Mutating a minibinder against tail tube protein gp19

The starting design is a three-helix minibinder of 78 residues. It lays its first and third helices across strands and loops of its target, the T4-like virus tail tube protein gp19 from Calidithermus. All structures and outcomes here are computed, with no experiment to confirm them.

Target sequence: MSAIPVNAAFFSVEFGDKLKGVFREMSGLGSENEVTQQRATNAKGEVIWFQIPGNLKWNPVTLKQGITTDASSLSLWNWRKEIEEGKYEAAKTNGSIVMYNQAGEEVARWNFEGAWPSKISGPAPNANSNEVAIEELTLVYDKYIRVK

Starting design: SEAYRRLMKEFEEMNEFFEALMRKLRARGGEEAYRRLEAEMRRVKVRIERGEPEAMKDVNRLILEALDAIEEAERANQ

This is the structural model for those sequences.
């Protein structure tokens, strides 16, 4: 088989007026439940273990190799500043991430509620640039719905 | 040069995605946006081929604008 890249992907990201950009990598997204084991004894006196669902948690999503505009980059860093100042409820923003393949086809879409940036790494915005590279952005959120 | 080869590879990947978005935009009836974005990208391509890495910021801007135009065209078709 020829060396055709199978997993070339582009992730468009939009969270209100806080962030609009395109990222090349996404990881960590998901949900899981804590599991509590409960011990019981059956009628034969044998120990049985039951798996009981605990707290639902939503894993942070990590986006890498992102590019946005100067305006959106400033908004993103201000969004992070709100969190650093402890303004958590005001910082929560709804938004979407859409995954595209190389042919421009939408292959997945996630709608997020209550998102905020827990980590941003990359160069600070430059006043003489319309583009800012973002090495890594980690978003936490209250929930998501995969709609495609 | 190595820097030029990296620039051209990056441009080729982003441009392939842009071209795919442009086909979608046209299929959605976004003809005015299509013509504008196509003309802008032609000018940016010249700068990239000259080895001007700053032009990549315009490639990225045009990709974001194409995505916006597709969304707008899809709303107009509903």

On the binder's first helix, Glu13 forms a salt bridge with target Arg24, Met14 rests on target Phe10, and Phe17 lies against target Phe10, Tyr100 and Gly104. On the third, Asn60 meets target Ile67, Leu64 covers target Gly21 and Val22, and Leu67 touches target Tyr100.

1. What do M14Y, N60A and L67H do together? Prediction: The variant ranks higher than the start and becomes the running best. Where Met14 reached only target Phe10, Tyr14 also spans Val22, Arg24 and Ile67, a surface that plausibly suits a broad ring. Binder Ala60 stays on target Ile67, and His67 adds a hydrogen bond to target Tyr100. The pose shifts too, so no single mutation can take the credit.

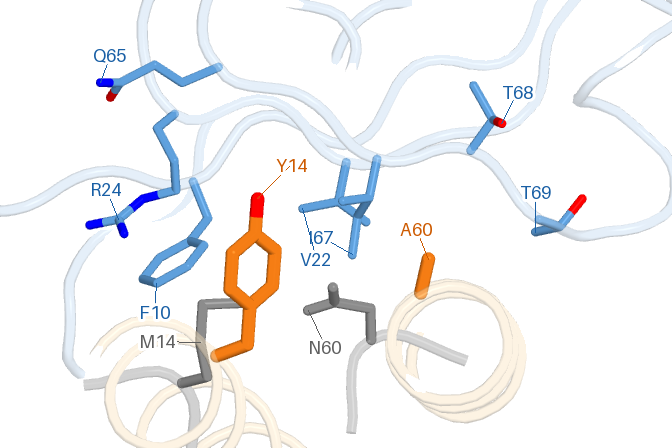
M14Y and N60A, with old side chains in gray, new ones in orange, and target residues including Phe10, Val22 and Ile67 in blue. Dashes in these pictures mark polar contacts in a single prediction; some don't hold up in repeat predictions, and the text doesn't count them.

2. How do Y14V, A20F and L21T fare? Prediction: They rank far lower. Val14 holds none of the tyrosine's contacts, Thr21 leaves target Tyr100 and only grazes Gly104, and Phe20 meets target Ala103 as alanine did. Lost packing along the first helix is the likely cost.

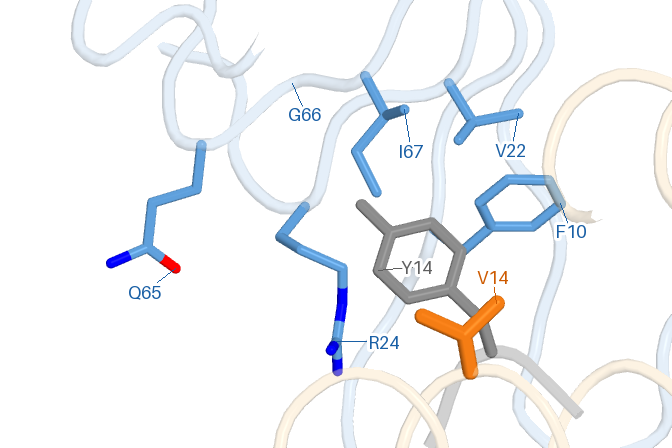
Y14V beside target Phe10, Val22, Arg24 and Ile67.

3. What happens with F17Y and E71R? Prediction: The pair ranks higher, and both join the running best. Tyr17 keeps the phenylalanine's contacts and adds target Gln102. Binder position 71 trades a salt bridge with target Arg109 for a hydrogen bond to target Tyr100, and its like-charged target neighbour changes from Glu106 to Arg109. Either mutation could be responsible.

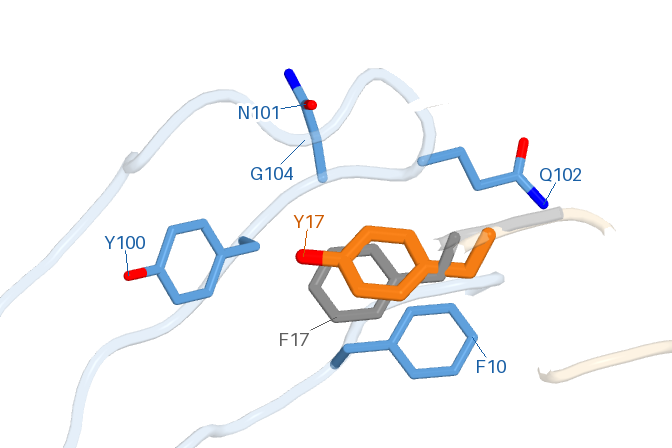
F17Y among target Phe10, Tyr100, Gln102 and Gly104.

4. What about P53E, M56L, I63V and H67R? Prediction: This variant ranks lower. Arg67 gains a salt bridge to target Glu14 and a hydrogen bond to target Ser12, but approaches the target's positive Lys20. Glu53 loses proline's contact with target Asn130, and binder Tyr14 and Tyr17 both shed packing, which may outweigh the gains.

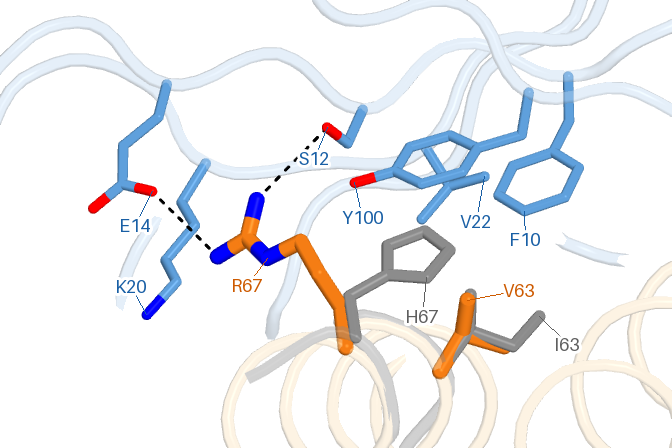
H67R and I63V near target Glu14, Lys20, Val22 and Tyr100.

5. Where do Y17F, K57L and N77Q land? Prediction: Lower than the running best. Leu57 still lies against target Thr69, Asp70 and Val132, but lacks lysine's salt bridge to Asp70 and hydrogen bond to Ser73. Phe17 lets go of target Gln102, and binder Gln77 has no lasting contact. Binder Lys24 and Arg71 also lose hydrogen bonds, so the cost may be spread out.

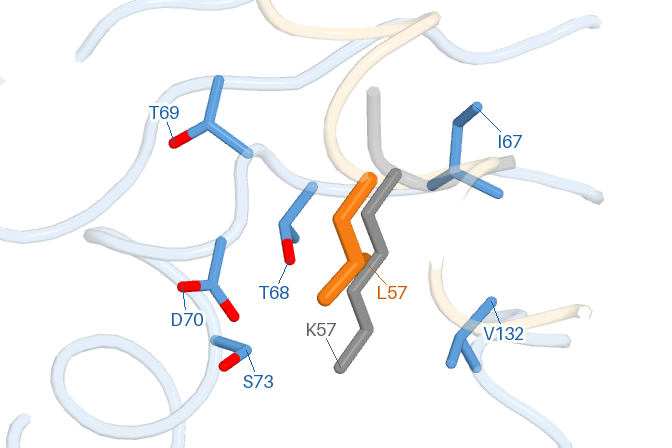
K57L facing target Thr69, Asp70, Ser73 and Val132.

6. What follows from Y14K, K57Y, I63V and H67E? Prediction: The design ranks far lower. The binder adopts a different pose, with Lys14 leaving the patch around target Phe10 for the backbone of target Thr68 and Asp70. Tyr57 moves over to target Ser12 and Lys20, and Glu67 loses target Tyr100.

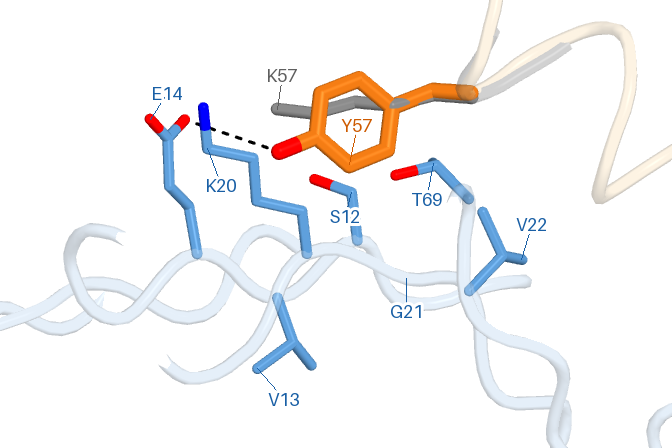
K57Y near target Ser12, Glu14 and Lys20, with the old binder laid onto the new pose.

7. How do Y17F, L64I and H67L compare? Prediction: They rank about level with the running best, which stays unchanged. Phe17 gives up target Gln102, Ile64 gives up target Ser12 and Val22, and Leu67 takes histidine's place on target Tyr100. New hydrogen bonds from binder Tyr14 to the target backbone may offset the losses.

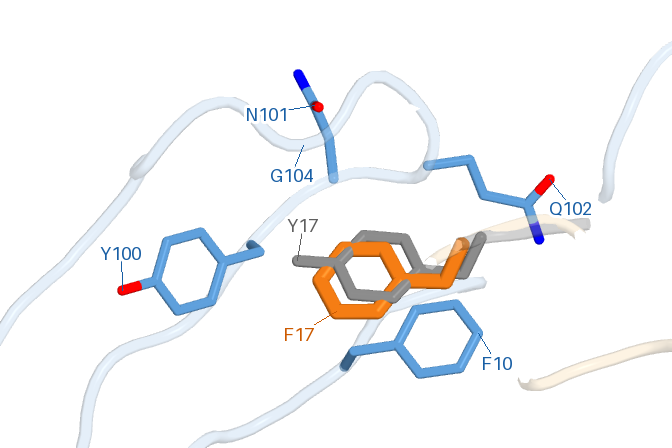
Y17F beside target Phe10, Tyr100 and Gln102.

8. What is the effect of A20L and R61A? Prediction: The variant ranks lower. Binder positions 20 and 61 keep their respective target partners, Ala103 and Thr69, while binder Tyr17 slips off target Gln102. These small differences do not clearly explain the drop.

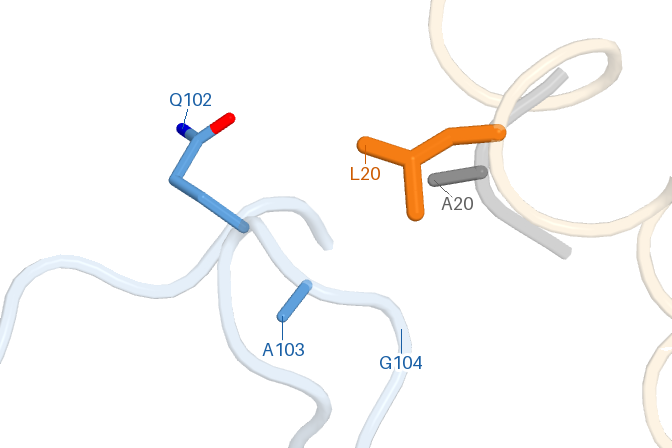
A20L against target Gln102, Ala103 and Gly104.

9. What comes of Y17W, K24T, M56V and K57Q? Prediction: A far lower rank. The bulkier Trp17 reaches target Ala9 but leaves Tyr100 and Gly104, and Thr24 loses lysine's hydrogen bond to target Gly104. Val56 stays on target Ile67, while Gln57 swaps a salt bridge for hydrogen bonds. The pose shifts and binder Glu13 parts from target Arg24, suggesting a poorly seated first helix.

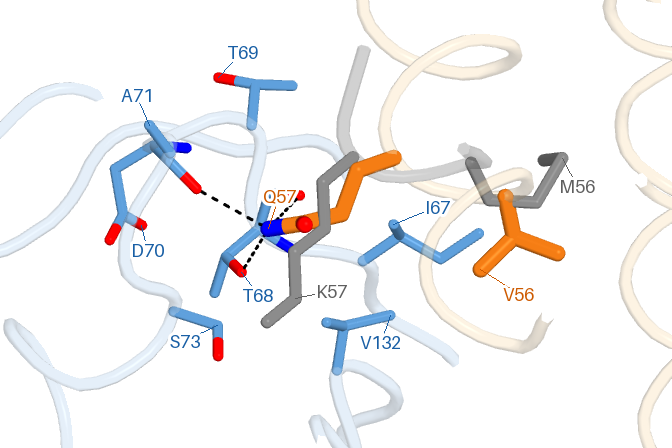
K57Q and M56V near target Ile67, Thr68, Asp70 and Val132.

10. How does the design take E13D, A60M, I63Y and R71Q? Prediction: It ranks far lower. No reliable pose emerges, so the new contacts are unknown. Shortening binder Glu13 and Arg71 could break their links to target Arg24 and Tyr100, but that is conjecture.

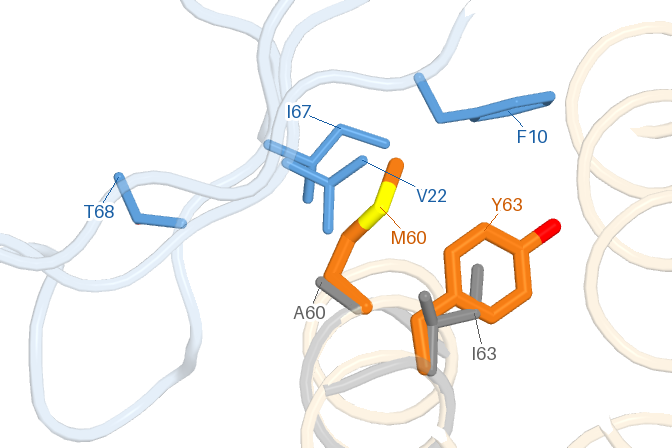
A60M and I63Y laid onto the earlier design's pose, near target Phe10, Val22 and Ile67.

11. What about E10Q, E54R, K57M and I63V? Prediction: The rank hardly moves, and none is kept. Met57 lies against target Thr69, Asp70, Ser73 and Val132 without lysine's salt bridge, suggesting that the charge is dispensable. Gln10 settles onto target Ile67, while binder positions 54 and 63 remain marginal.

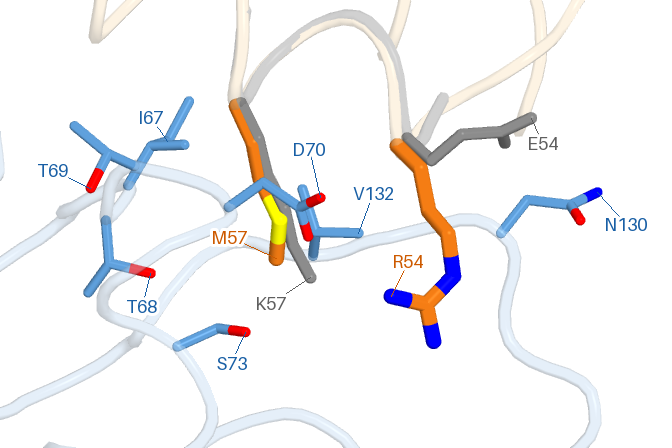
K57M and E54R beside target Asp70, Ser73, Asn130 and Val132.

12. Where do E54S, K57L and H67D leave the design? Prediction: Far lower in rank. The binder cannot be placed with confidence, so contacts offer no explanation. One possibility is that a short, charged aspartate poorly replaces histidine against the ring of target Tyr100.

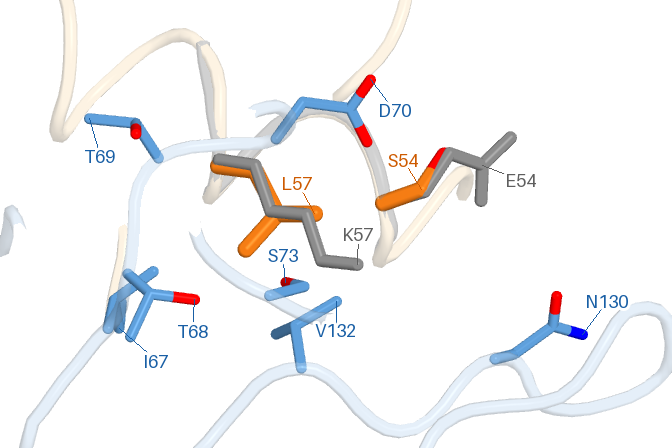
K57L and E54S laid onto the earlier design's pose, near target Thr69, Asp70 and Val132.

13. What do E10L, P53W and L64N bring? Prediction: Together they rank far lower. Leu10 gains packing with target Ile67, and Trp53 with target Ala133. Asn64, however, only skims the surface where leucine covered target Ser12, Lys20, Gly21 and Val22, making it the likeliest cause.

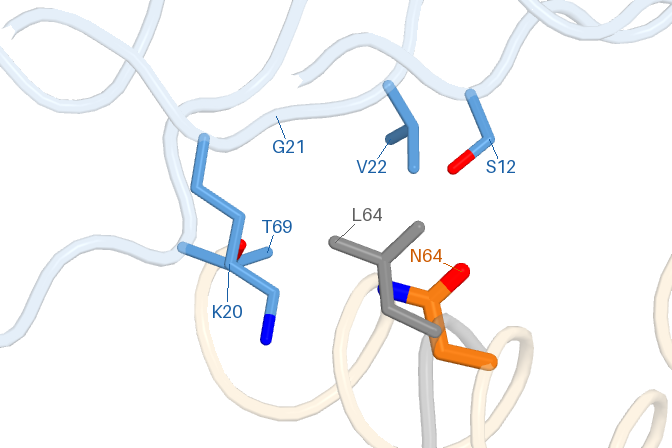
L64N over target Ser12, Lys20, Gly21 and Val22.

14. How do Y17F, E38K, K57L and H67I fare? Prediction: The variant ranks higher, and all four enter the running best. Phe17 and Leu57 lose the same contacts as in variant 5, but here binder Lys24 and Arg71 keep their hydrogen bonds. Binder Lys38 has no steady partner, and Ile67 replaces histidine on target Tyr100. The comparison hints that a branched hydrophobic side chain suits that ring, though no variant isolates it.

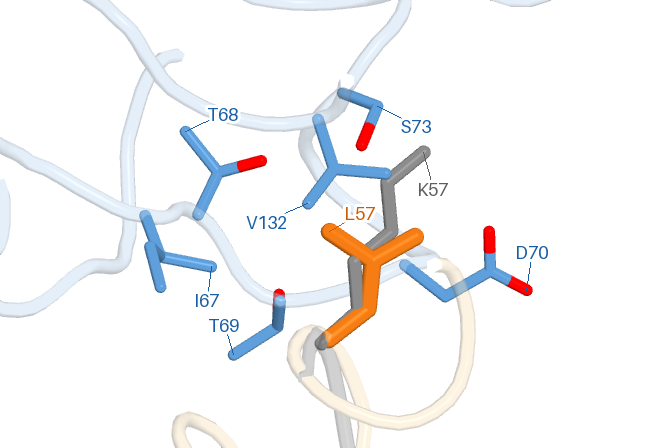
K57L among target Thr69, Asp70, Ser73 and Val132.

15. What happens with P53D, A60I and L64K? Prediction: They roughly tie with the running best and are not carried forward. Asp53 trades target Asn130 for a hydrogen bond to Ser129, and Ile60 spreads beyond target Ile67 to Gly21, Val22, Thr68 and Thr69. Lys64 packs less than leucine but adds hydrogen bonds and a salt bridge to target Glu14. Gains and losses apparently cancel.

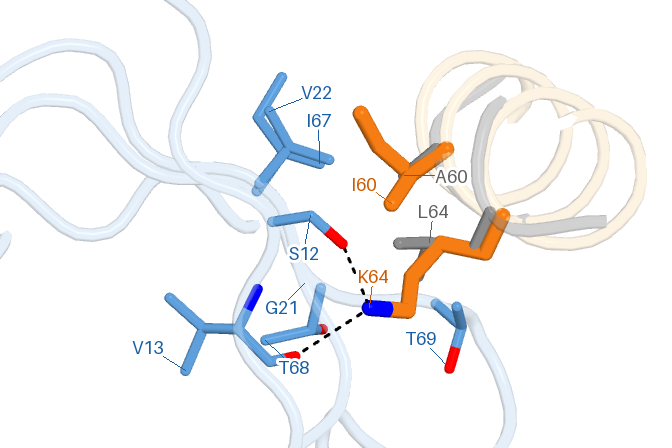
L64K and A60I near target Ser12, Val13, Val22 and Ile67.

16. What is the result of F17G and L57F? Prediction: The pair ranks lower. Phe57 keeps target Val132 but exchanges Thr69 and Asp70 for Ile67 and Ala71. Gly17 has no side chain to fill the space between target Phe10, Tyr100 and Gly104, probably the greater loss.

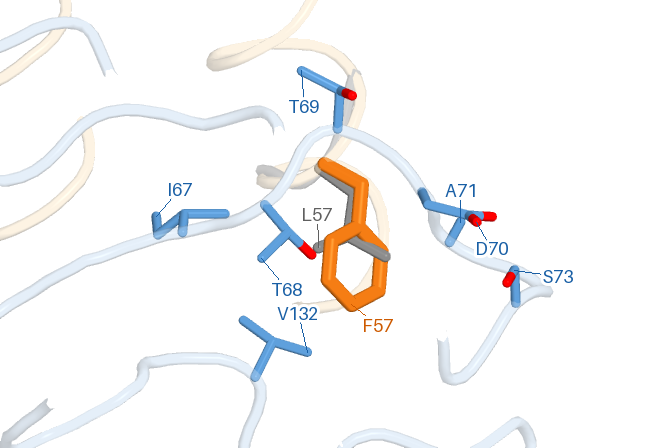
L57F beside target Ile67, Ala71 and Val132.

17. How do P53Y, M56D and L57K compare? Prediction: They rank lower than the running best. Tyr53 only brushes target Asn130, and Asp56 loses methionine's contact with target Ile67. Lys57 touches only target Asp70, without recovering its earlier salt bridge. Thinner packing at this end of the helix is a plausible reason.

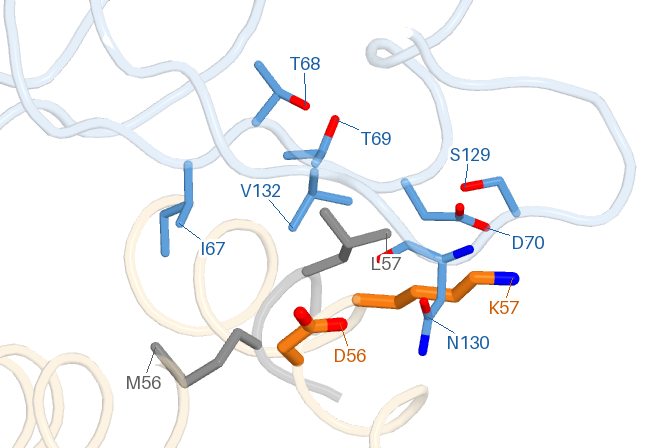
L57K and M56D near target Ile67, Asp70 and Val132.

The overall best is variant 14, which ranks far higher than the start and has a confidently predicted interface. It carries M14Y, E38K, K57L, N60A, L67I and E71R, with binder position 17 back at phenylalanine.

Final design: SEAYRRLMKEFEEYNEFFEALMRKLRARGGEEAYRRLKAEMRRVKVRIERGEPEAMLDVARLILEAIDAIREAERANQ

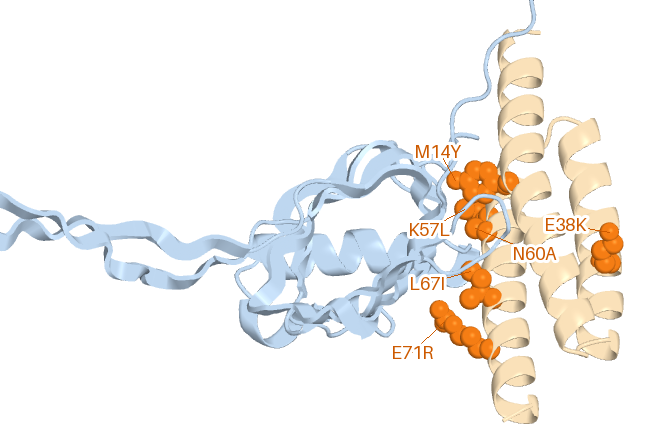
The final complex, with the target in pale blue, the binder in pale orange, and side chains that differ from the start as orange spheres.

On the binder's first helix, the predictions favor two aromatic rings around target Phe10: tyrosine at 14, and phenylalanine or tyrosine at 17. Charged side chains flank them, with Glu13 paired to target Arg24 and Lys24 reaching the backbone of target Gly104.

On the third helix, they favor mostly hydrophobic side chains: Met56 and Ala60 on target Ile67, Leu57 by target Thr69 and Val132, and Leu64 over target Gly21 and Val22. Binder Ile67 and the hydrogen-bonding Arg71 share target Tyr100. In some combinations, lysine or methionine also serves at binder position 57, and lysine at 64.

The choices to avoid in the binder appear to be valine or lysine at 14, glycine or tryptophan at 17, asparagine at 64, and an acidic residue at 56 or 67. Each comes bundled with other mutations, so these cautions remain inferences about predicted binding.